The target is lumazine-binding protein.

Target sequence: MGAAAQAEDRPRSQQAAKPVYVQEYRAIVEVLNKYNEGCKQAKSSIMKPAFSEQATIFGVDANGKLAGGPIQGLFSAIDKPPFRPSPEARSAIVRIDIAGTAASARIDSNDVSGFSFTDFFNLLKVEGKWTVVSKIYHTHAAP

Starting nanobody, numbered sequentially: DVQLQASGGGSVQAGGSLRLSCVASQNISFFFVMGWYRQVPGSQRERVALIWFGRTIYAGSVEGRFTISRDNAKNSIYLQMNNLKPEDSAVYYCRAGYEDDYWGQGTQVTVSS

Modelled complex:
Amino acid sequence: MGAAAQAEDRPRSQQAAKPVYVQEYRAIVEVLNKYNEGCKQAKSSIMKPAFSEQATIFGVDANGKLAGGPIQGLFSAIDKPPFRPSPEARSAIVRIDIAGTAASARIDSNDVSGFSFTDFFNLLKVEGKWTVVSKIYHTHAAP
Amino acid sequence: DVQLQASGGGSVQAGGSLRLSCVASQNISFFFVMGWYRQVPGSQRERVALIWFGRTIYAGSVEGRFTISRDNAKNSIYLQMNNLKPEDSAVYYCRAGYEDDYWGQGTQVTVSS
């Protein structure tokens, strides 16, 4: 097979093209859209595949107090009021940064059950699949 | 597993104030959801005030008159109720939740004209 083991080396000063990050970017968008759709439908079953079962979620309240822990608290909450199906919800994936098997992302969301959020995600490529391992959030004041 | 004990209800004249307390048997400082609901006989339980994912949410009928707060050192949630009206009369229940939801047994508030 391949000629890859042959005599020609590329100069060390050339950085590899990043075609893999185009595909990795698209894969991460698909994962993050499961979160977005889960929020829109208020269904944890839709968003669960985006997350490691070991993932965490944290935020602070208006008094600066920390809240959060295992991601399962989000899953329990998304299925219950005040969350509700919100076809009016709009989300934007504002940024994705990728380095090898690690990535970070930001999502801004409006009108998710009448609330606005900014979420920051850390992702890892685990066994060939991108998965969220950490989420931190800010809940914006009511419109 | 987590027990919530609500207290501070009572009878008061319209325009008066009451402060409800809810004490948890365990640390609830990390919970996403904490707050107060109320129920009039024959009606469904309605949300009054909720701390929810870092936001404070009030029912329109109580906004400006009621204030929810918490004291993590005491595992407690409070509802300060000012300028009470007869329509505020109800059983008030506290709620706290993470993976499971926990509810207090309720405390009666009665506001007379």

The structures are computed, so every effect on binding is a prediction rather than a measurement.

Q: What does Tyr98Phe do in the binder's CDR3?

A: Computed binding goes down. The ring still lies against target Gly68, Gly69, Pro70 and Gly73, but hydrogen bonds to the Gly69 and Pro70 backbone disappear, as does a main-chain bond to Ser76. The hydroxyl seems useful against this exposed backbone.

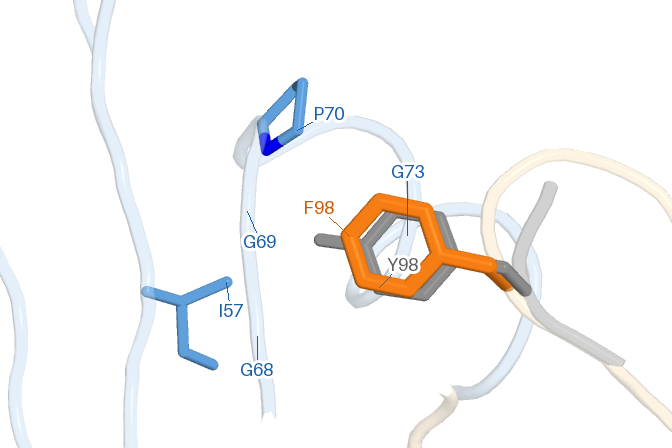
Tyr98Phe, with the old side chain gray, the new orange, and target residues including Gly69 and Pro70 blue. These views use one predicted model apiece and draw its polar contacts as dashes; the text follows the consensus of the predictions, so the two can differ.

Q: How do Phe53Leu, Arg55Met and Ile57Arg fare together in CDR2?

A: The mutant greatly underperforms in silico, with no reliable placement on the target. In the incumbent, Phe53 nestles among target Leu74, Ala77, Phe83 and Tyr137, Arg55 meets target Thr139, and binder Ile57 meets target Phe115. This largely hydrophobic packing may suffer, though no single substitution can be blamed.

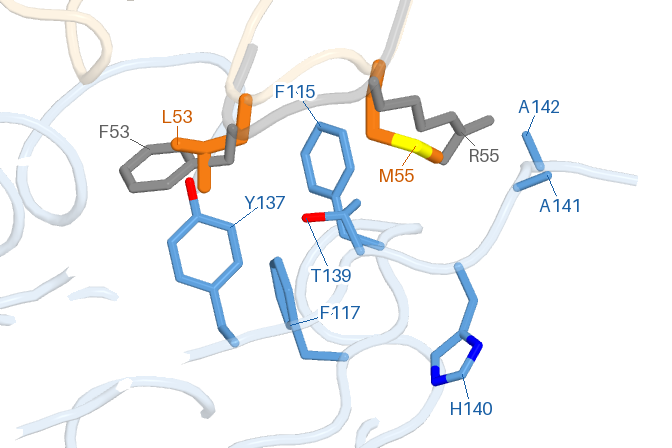
Arg55Met and Phe53Leu near target Phe115, Tyr137 and Thr139.

Q: What about Phe53Tyr with Arg55Lys?

A: Computed binding falls sharply, and the pose is uncertain. Ring and charge are both conserved, but the hydroxyl may sit poorly in the target's greasy pocket, or lysine may not replace arginine against target Thr139.

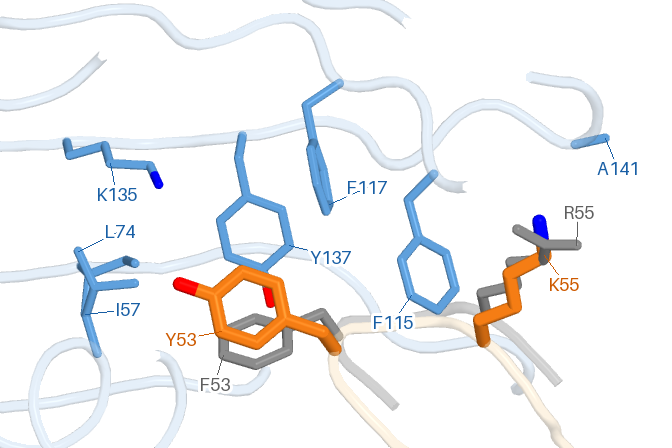
Phe53Tyr and Arg55Lys near target Leu74, Phe117 and Tyr137.

Q: What follows from Val33Ile in CDR1?

A: It is predicted to destabilize the complex severely, leaving no trustworthy pose. Binder Val33 has no consistent contact with the target, so contacts do not explain this.

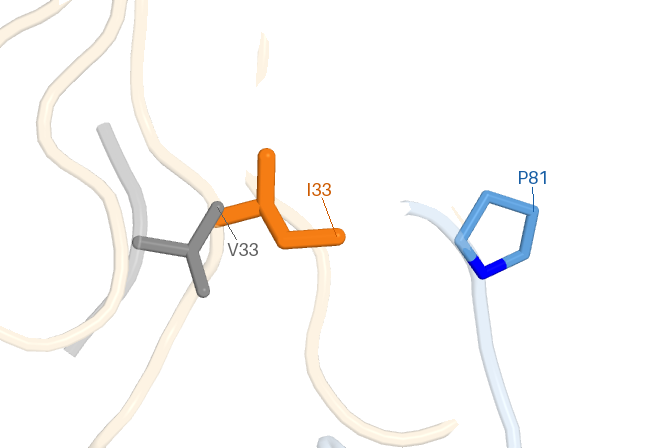
Val33Ile with target Pro81.

Q: How does Gly54Asp affect CDR2?

A: Computed binding drops steeply, and no clear pose emerges. The incumbent's Gly54 hydrogen-bonds to target Ala62, backbone to backbone. Aspartate might strain the loop or repel nearby target Asp61.

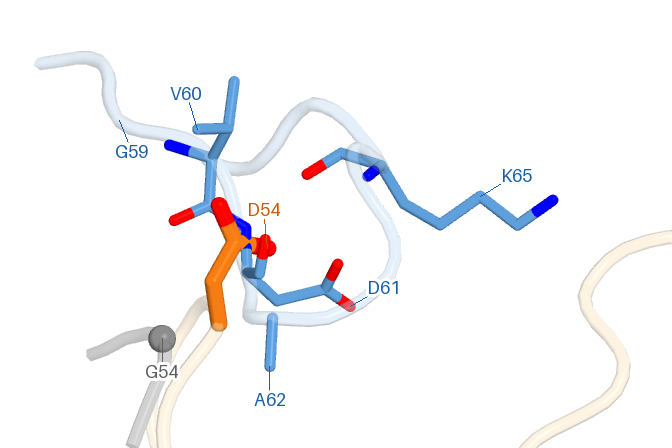
Gly54Asp laid onto the incumbent's pose, near target Asp61 and Ala62.

Q: And Phe53Pro?

A: This mutant falls far behind in silico and cannot be placed reliably. Proline removes the aromatic ring and constrains the main chain, possibly disrupting both pocket packing and the backbone hydrogen bond to target Thr139.

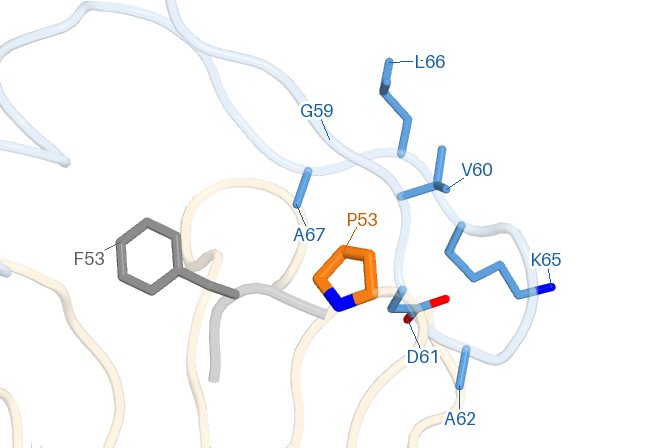
Phe53Pro laid onto the incumbent's pose, near target Val60, Asp61 and Leu66.

Q: What happens when Phe30Gln, Phe53Thr and Ile57Val are combined?

A: Strong destabilization is predicted, with the pose unresolved. Binder Phe30 bonds to target Gly68 through its backbone, which glutamine could also do. Shrinking the side chains at binder positions 53 and 57 is a likelier cause, though not an isolated one.

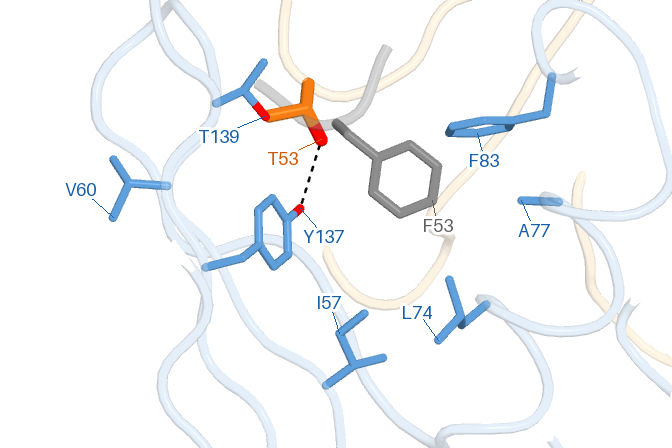
Phe53Thr among target Leu74, Ala77, Phe83 and Tyr137.

Q: How does Trp52Met perform alongside Tyr98Phe?

A: The pair underperforms in silico. In CDR2, Met52 keeps target Pro82 and Phe83 but misses Phe115 and Phe117, while binder Phe98 again lacks the hydrogen bonds. Since Tyr98Phe loses ground alone, methionine's share is unclear.

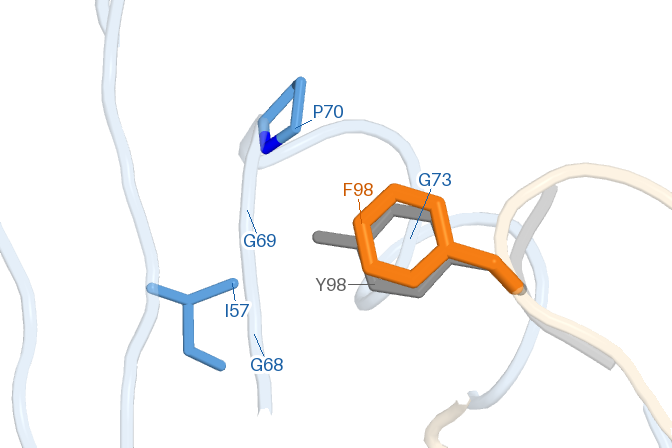
Tyr98Phe beside target Gly68, Gly69, Pro70 and Gly73.

Q: What comes of Phe30Leu plus Tyr98Val?

A: Computed binding goes far down, without a dependable pose. Valine probably cannot cover the target's Gly68 to Pro70 stretch as a flat ring does, although Phe30Leu may contribute.

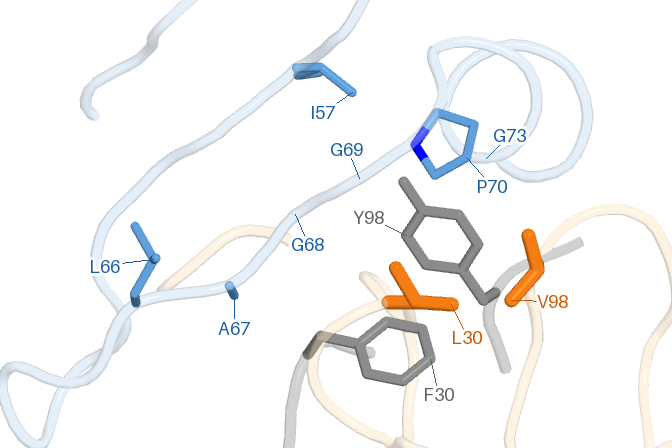
Tyr98Val and Phe30Leu near target Leu66, Gly68 and Pro70.

Q: Suppose CDR1 takes Ser29Gln, Phe30Ser and Phe32Leu?

A: The mutant outperforms the starting design in silico and becomes the incumbent. Where Ser29 only grazes target Leu66, the longer Gln29 hydrogen-bonds to its backbone. Ser30 retains the main-chain bond to target Gly68, and Leu32 keeps target Gly73 and Tyr137 while giving up target Ile57, Ala67 and Gly68. The new bond may help, but the credit belongs to the trio.

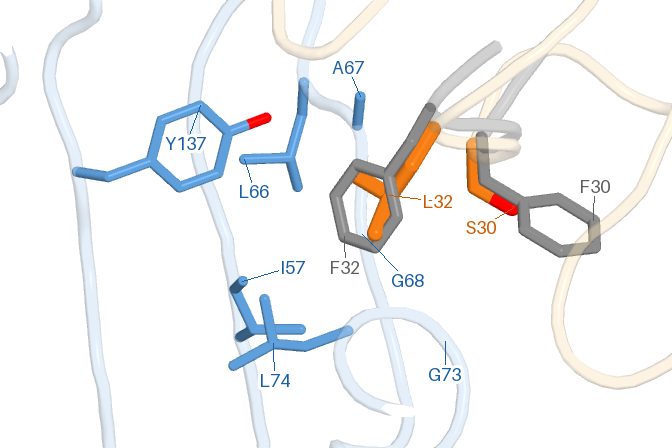
Phe32Leu and Phe30Ser near target Gly68, Gly73 and Tyr137.

Q: What do Leu50Lys in CDR2 and Tyr98Glu in CDR3 bring?

A: They are predicted to destabilize the complex greatly. Lys50 bonds to the backbone of target Pro81, and Glu98 shifts to target Lys80, abandoning the glycine-rich stretch. Binder Ile57 also loses target Phe115. The new polar contacts apparently cannot repay the lost packing.

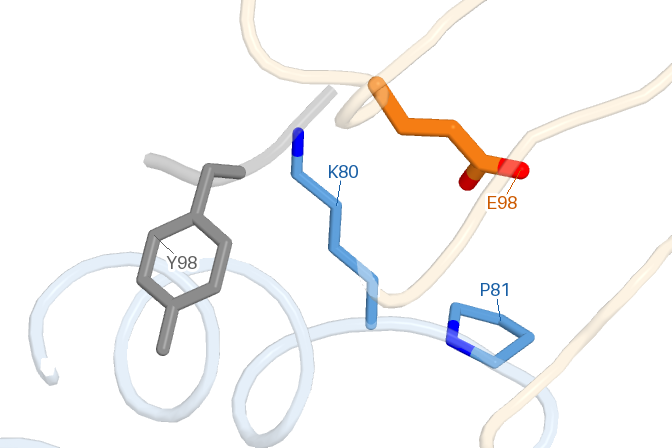
Tyr98Glu near target Lys80 and Pro81, with the old binder laid onto the new pose.

Q: How does Val33Ile behave in this incumbent?

A: Computed binding is essentially unchanged, and valine stays. Isoleucine rests against target Ala77, which valine only brushes, for no evident gain. The contrast with its earlier result suggests that the surrounding loop matters.

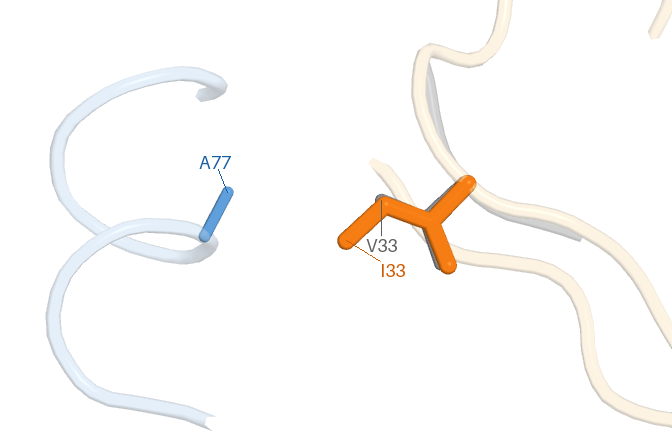
Val33Ile beside target Ala77.

Q: What does Phe53Leu do alone?

A: It underperforms by a wide margin in silico. Leucine keeps target Phe83, Tyr137 and the Thr139 bond, and adds Phe117, but no longer reaches helix residues Leu74 and Ala77. Binder Leu32 also loses target Tyr137. Hydrophobicity alone seems insufficient for this pocket.

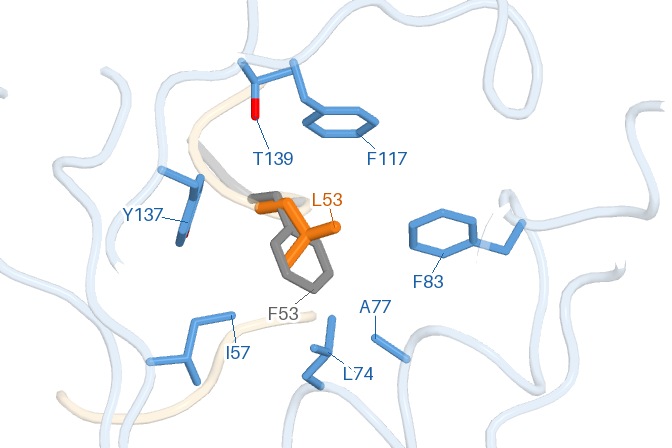
Phe53Leu among target Leu74, Ala77, Phe83 and Phe117.

Q: What is the effect of Ser30Ala?

A: Computed binding declines. Ala30 merely skims the target, and the backbone bond to target Gly68 passes to binder Gln29. Binder Tyr98 loses its hold on target Gly68 and Gly69, suggesting that serine helps keep both loops aligned.

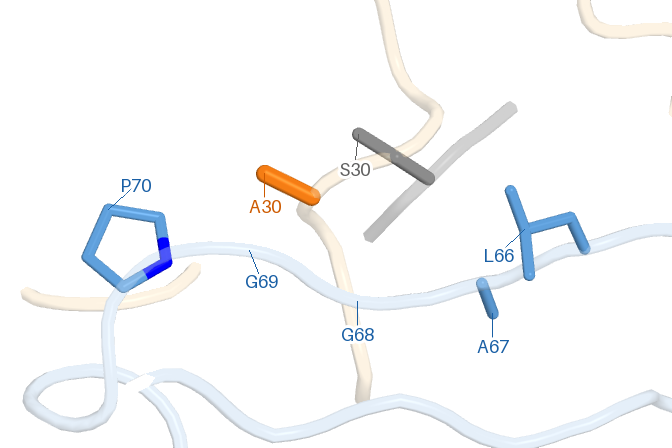
Ser30Ala beside target Gly68, Gly69 and Pro70.

Q: How about Gly97Val in CDR3?

A: It is predicted to stabilize the complex and is carried forward. Glycine makes no lasting contact, whereas valine settles against target Gly73, where the helix presumably leaves room for a side chain. Binder Gln29 gains a hydrogen bond to target Asp61, and framework Tyr37 bonds to the backbone of target Pro81. These gains apparently outweigh binder Tyr98 losing its bonds to target Gly69 and Pro70 and its packing against Gly73.

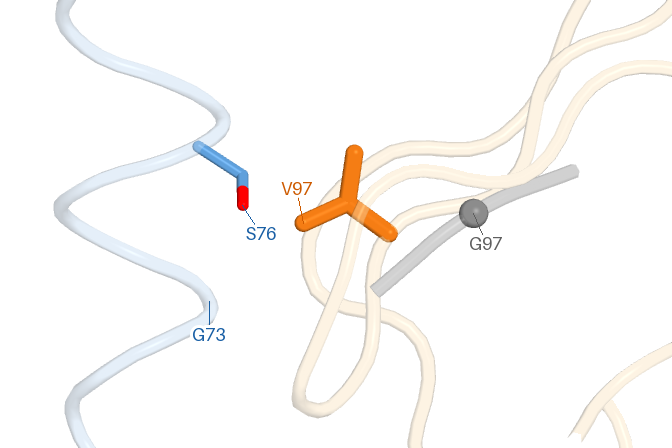
Gly97Val beside target Gly73 and Ser76.

Q: Where do Trp52Ala and Glu99Asp lead?

A: Computed binding goes up, and both substitutions join the incumbent. Ala52 surrenders most of tryptophan's packing, but binder Phe53 now reaches target Phe117, and binder Arg55 switches its hydrogen bond from the backbone of target His140 to that of Gly114. In CDR3, Asp99 touches target Pro70 just as glutamate does. Removing bulk may let CDR2 settle differently, though neither substitution is tested alone.

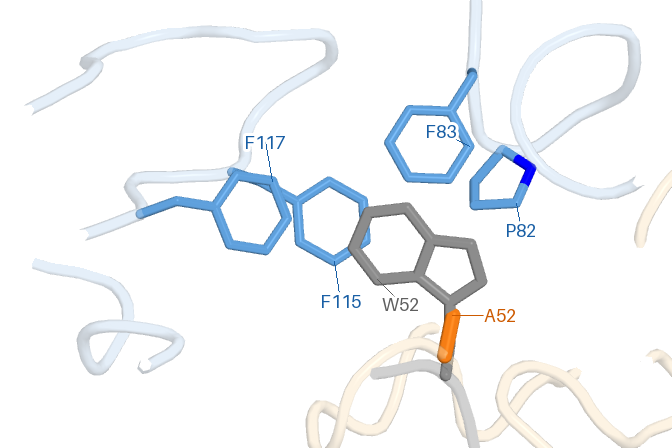
Trp52Ala near target Pro82, Phe83, Phe115 and Phe117.

Q: How does Phe53Trp compare?

A: It heavily underperforms the incumbent in silico. Tryptophan keeps phenylalanine's partners and adds target Ile57, Leu74 and Phe115, yet binder Ile57 loses target Pro82 and binder Arg95 stops packing against target Lys80. The larger ring may displace its neighbors, but the contacts do not fully explain so large a drop.

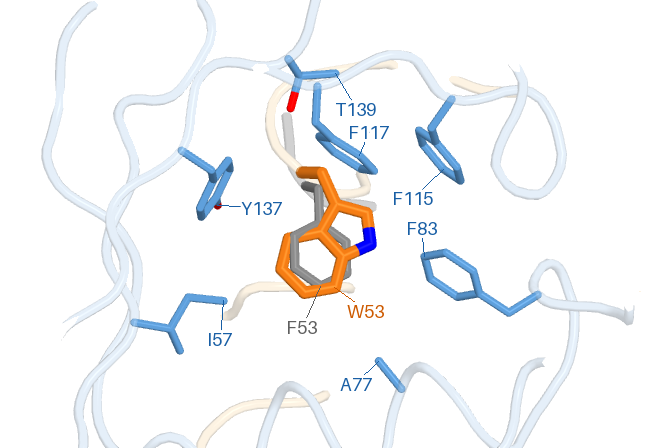
Phe53Trp among target Ile57, Phe83, Phe115 and Tyr137.

The best design carries Ser29Gln, Phe30Ser, Phe32Leu, Trp52Ala, Gly97Val and Glu99Asp. It far outperforms the start in silico, and its interface is modeled with confidence.

Final sequence: DVQLQASGGGSVQAGGSLRLSCVASQNIQSFLVMGWYRQVPGSQRERVALIAFGRTIYAGSVEGRFTISRDNAKNSIYLQMNNLKPEDSAVYYCRAVYDDDYWGQGTQVTVSS

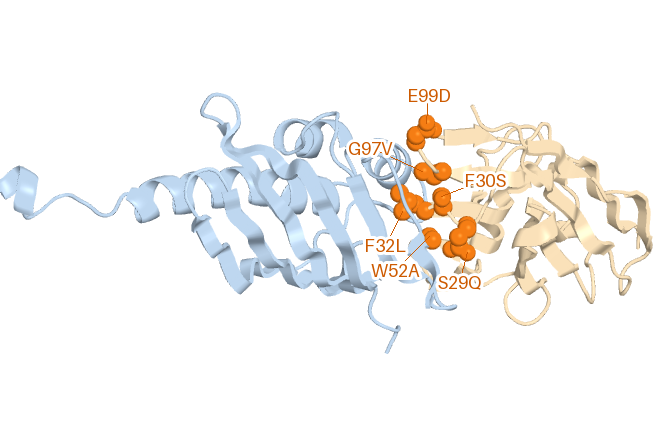
The final complex, with the target pale blue, the binder pale orange and the substituted side chains as orange spheres.

The predictions favor phenylalanine at binder position 53, set among target Ala77, Phe83, Phe117 and Tyr137, with its backbone bonded to Thr139. Every mutant replacing it, whether with something smaller, larger or more polar, does far worse. They also favor tyrosine at binder position 98 over target Gly68 to Pro70, and a compact hydrophobe, valine, at position 97 against target Gly73.

In CDR1, the favored combination is Gln29 for long-reaching hydrogen bonds, small polar Ser30 beside target Gly68, and hydrophobic Leu32 against target Tyr137. Binder Ala52 and Asp99 are supported only as a pair. Modeled salt bridges from binder Arg70 to target Asp61 and binder Asp101 to target Lys80 are present at both start and finish, though untested.

The predictions argue against aspartate at binder position 54, alanine at 30, and charges at 50 and 98 together. They also caution against equating more contact with better binding, since fit appears to matter more than bulk on this surface.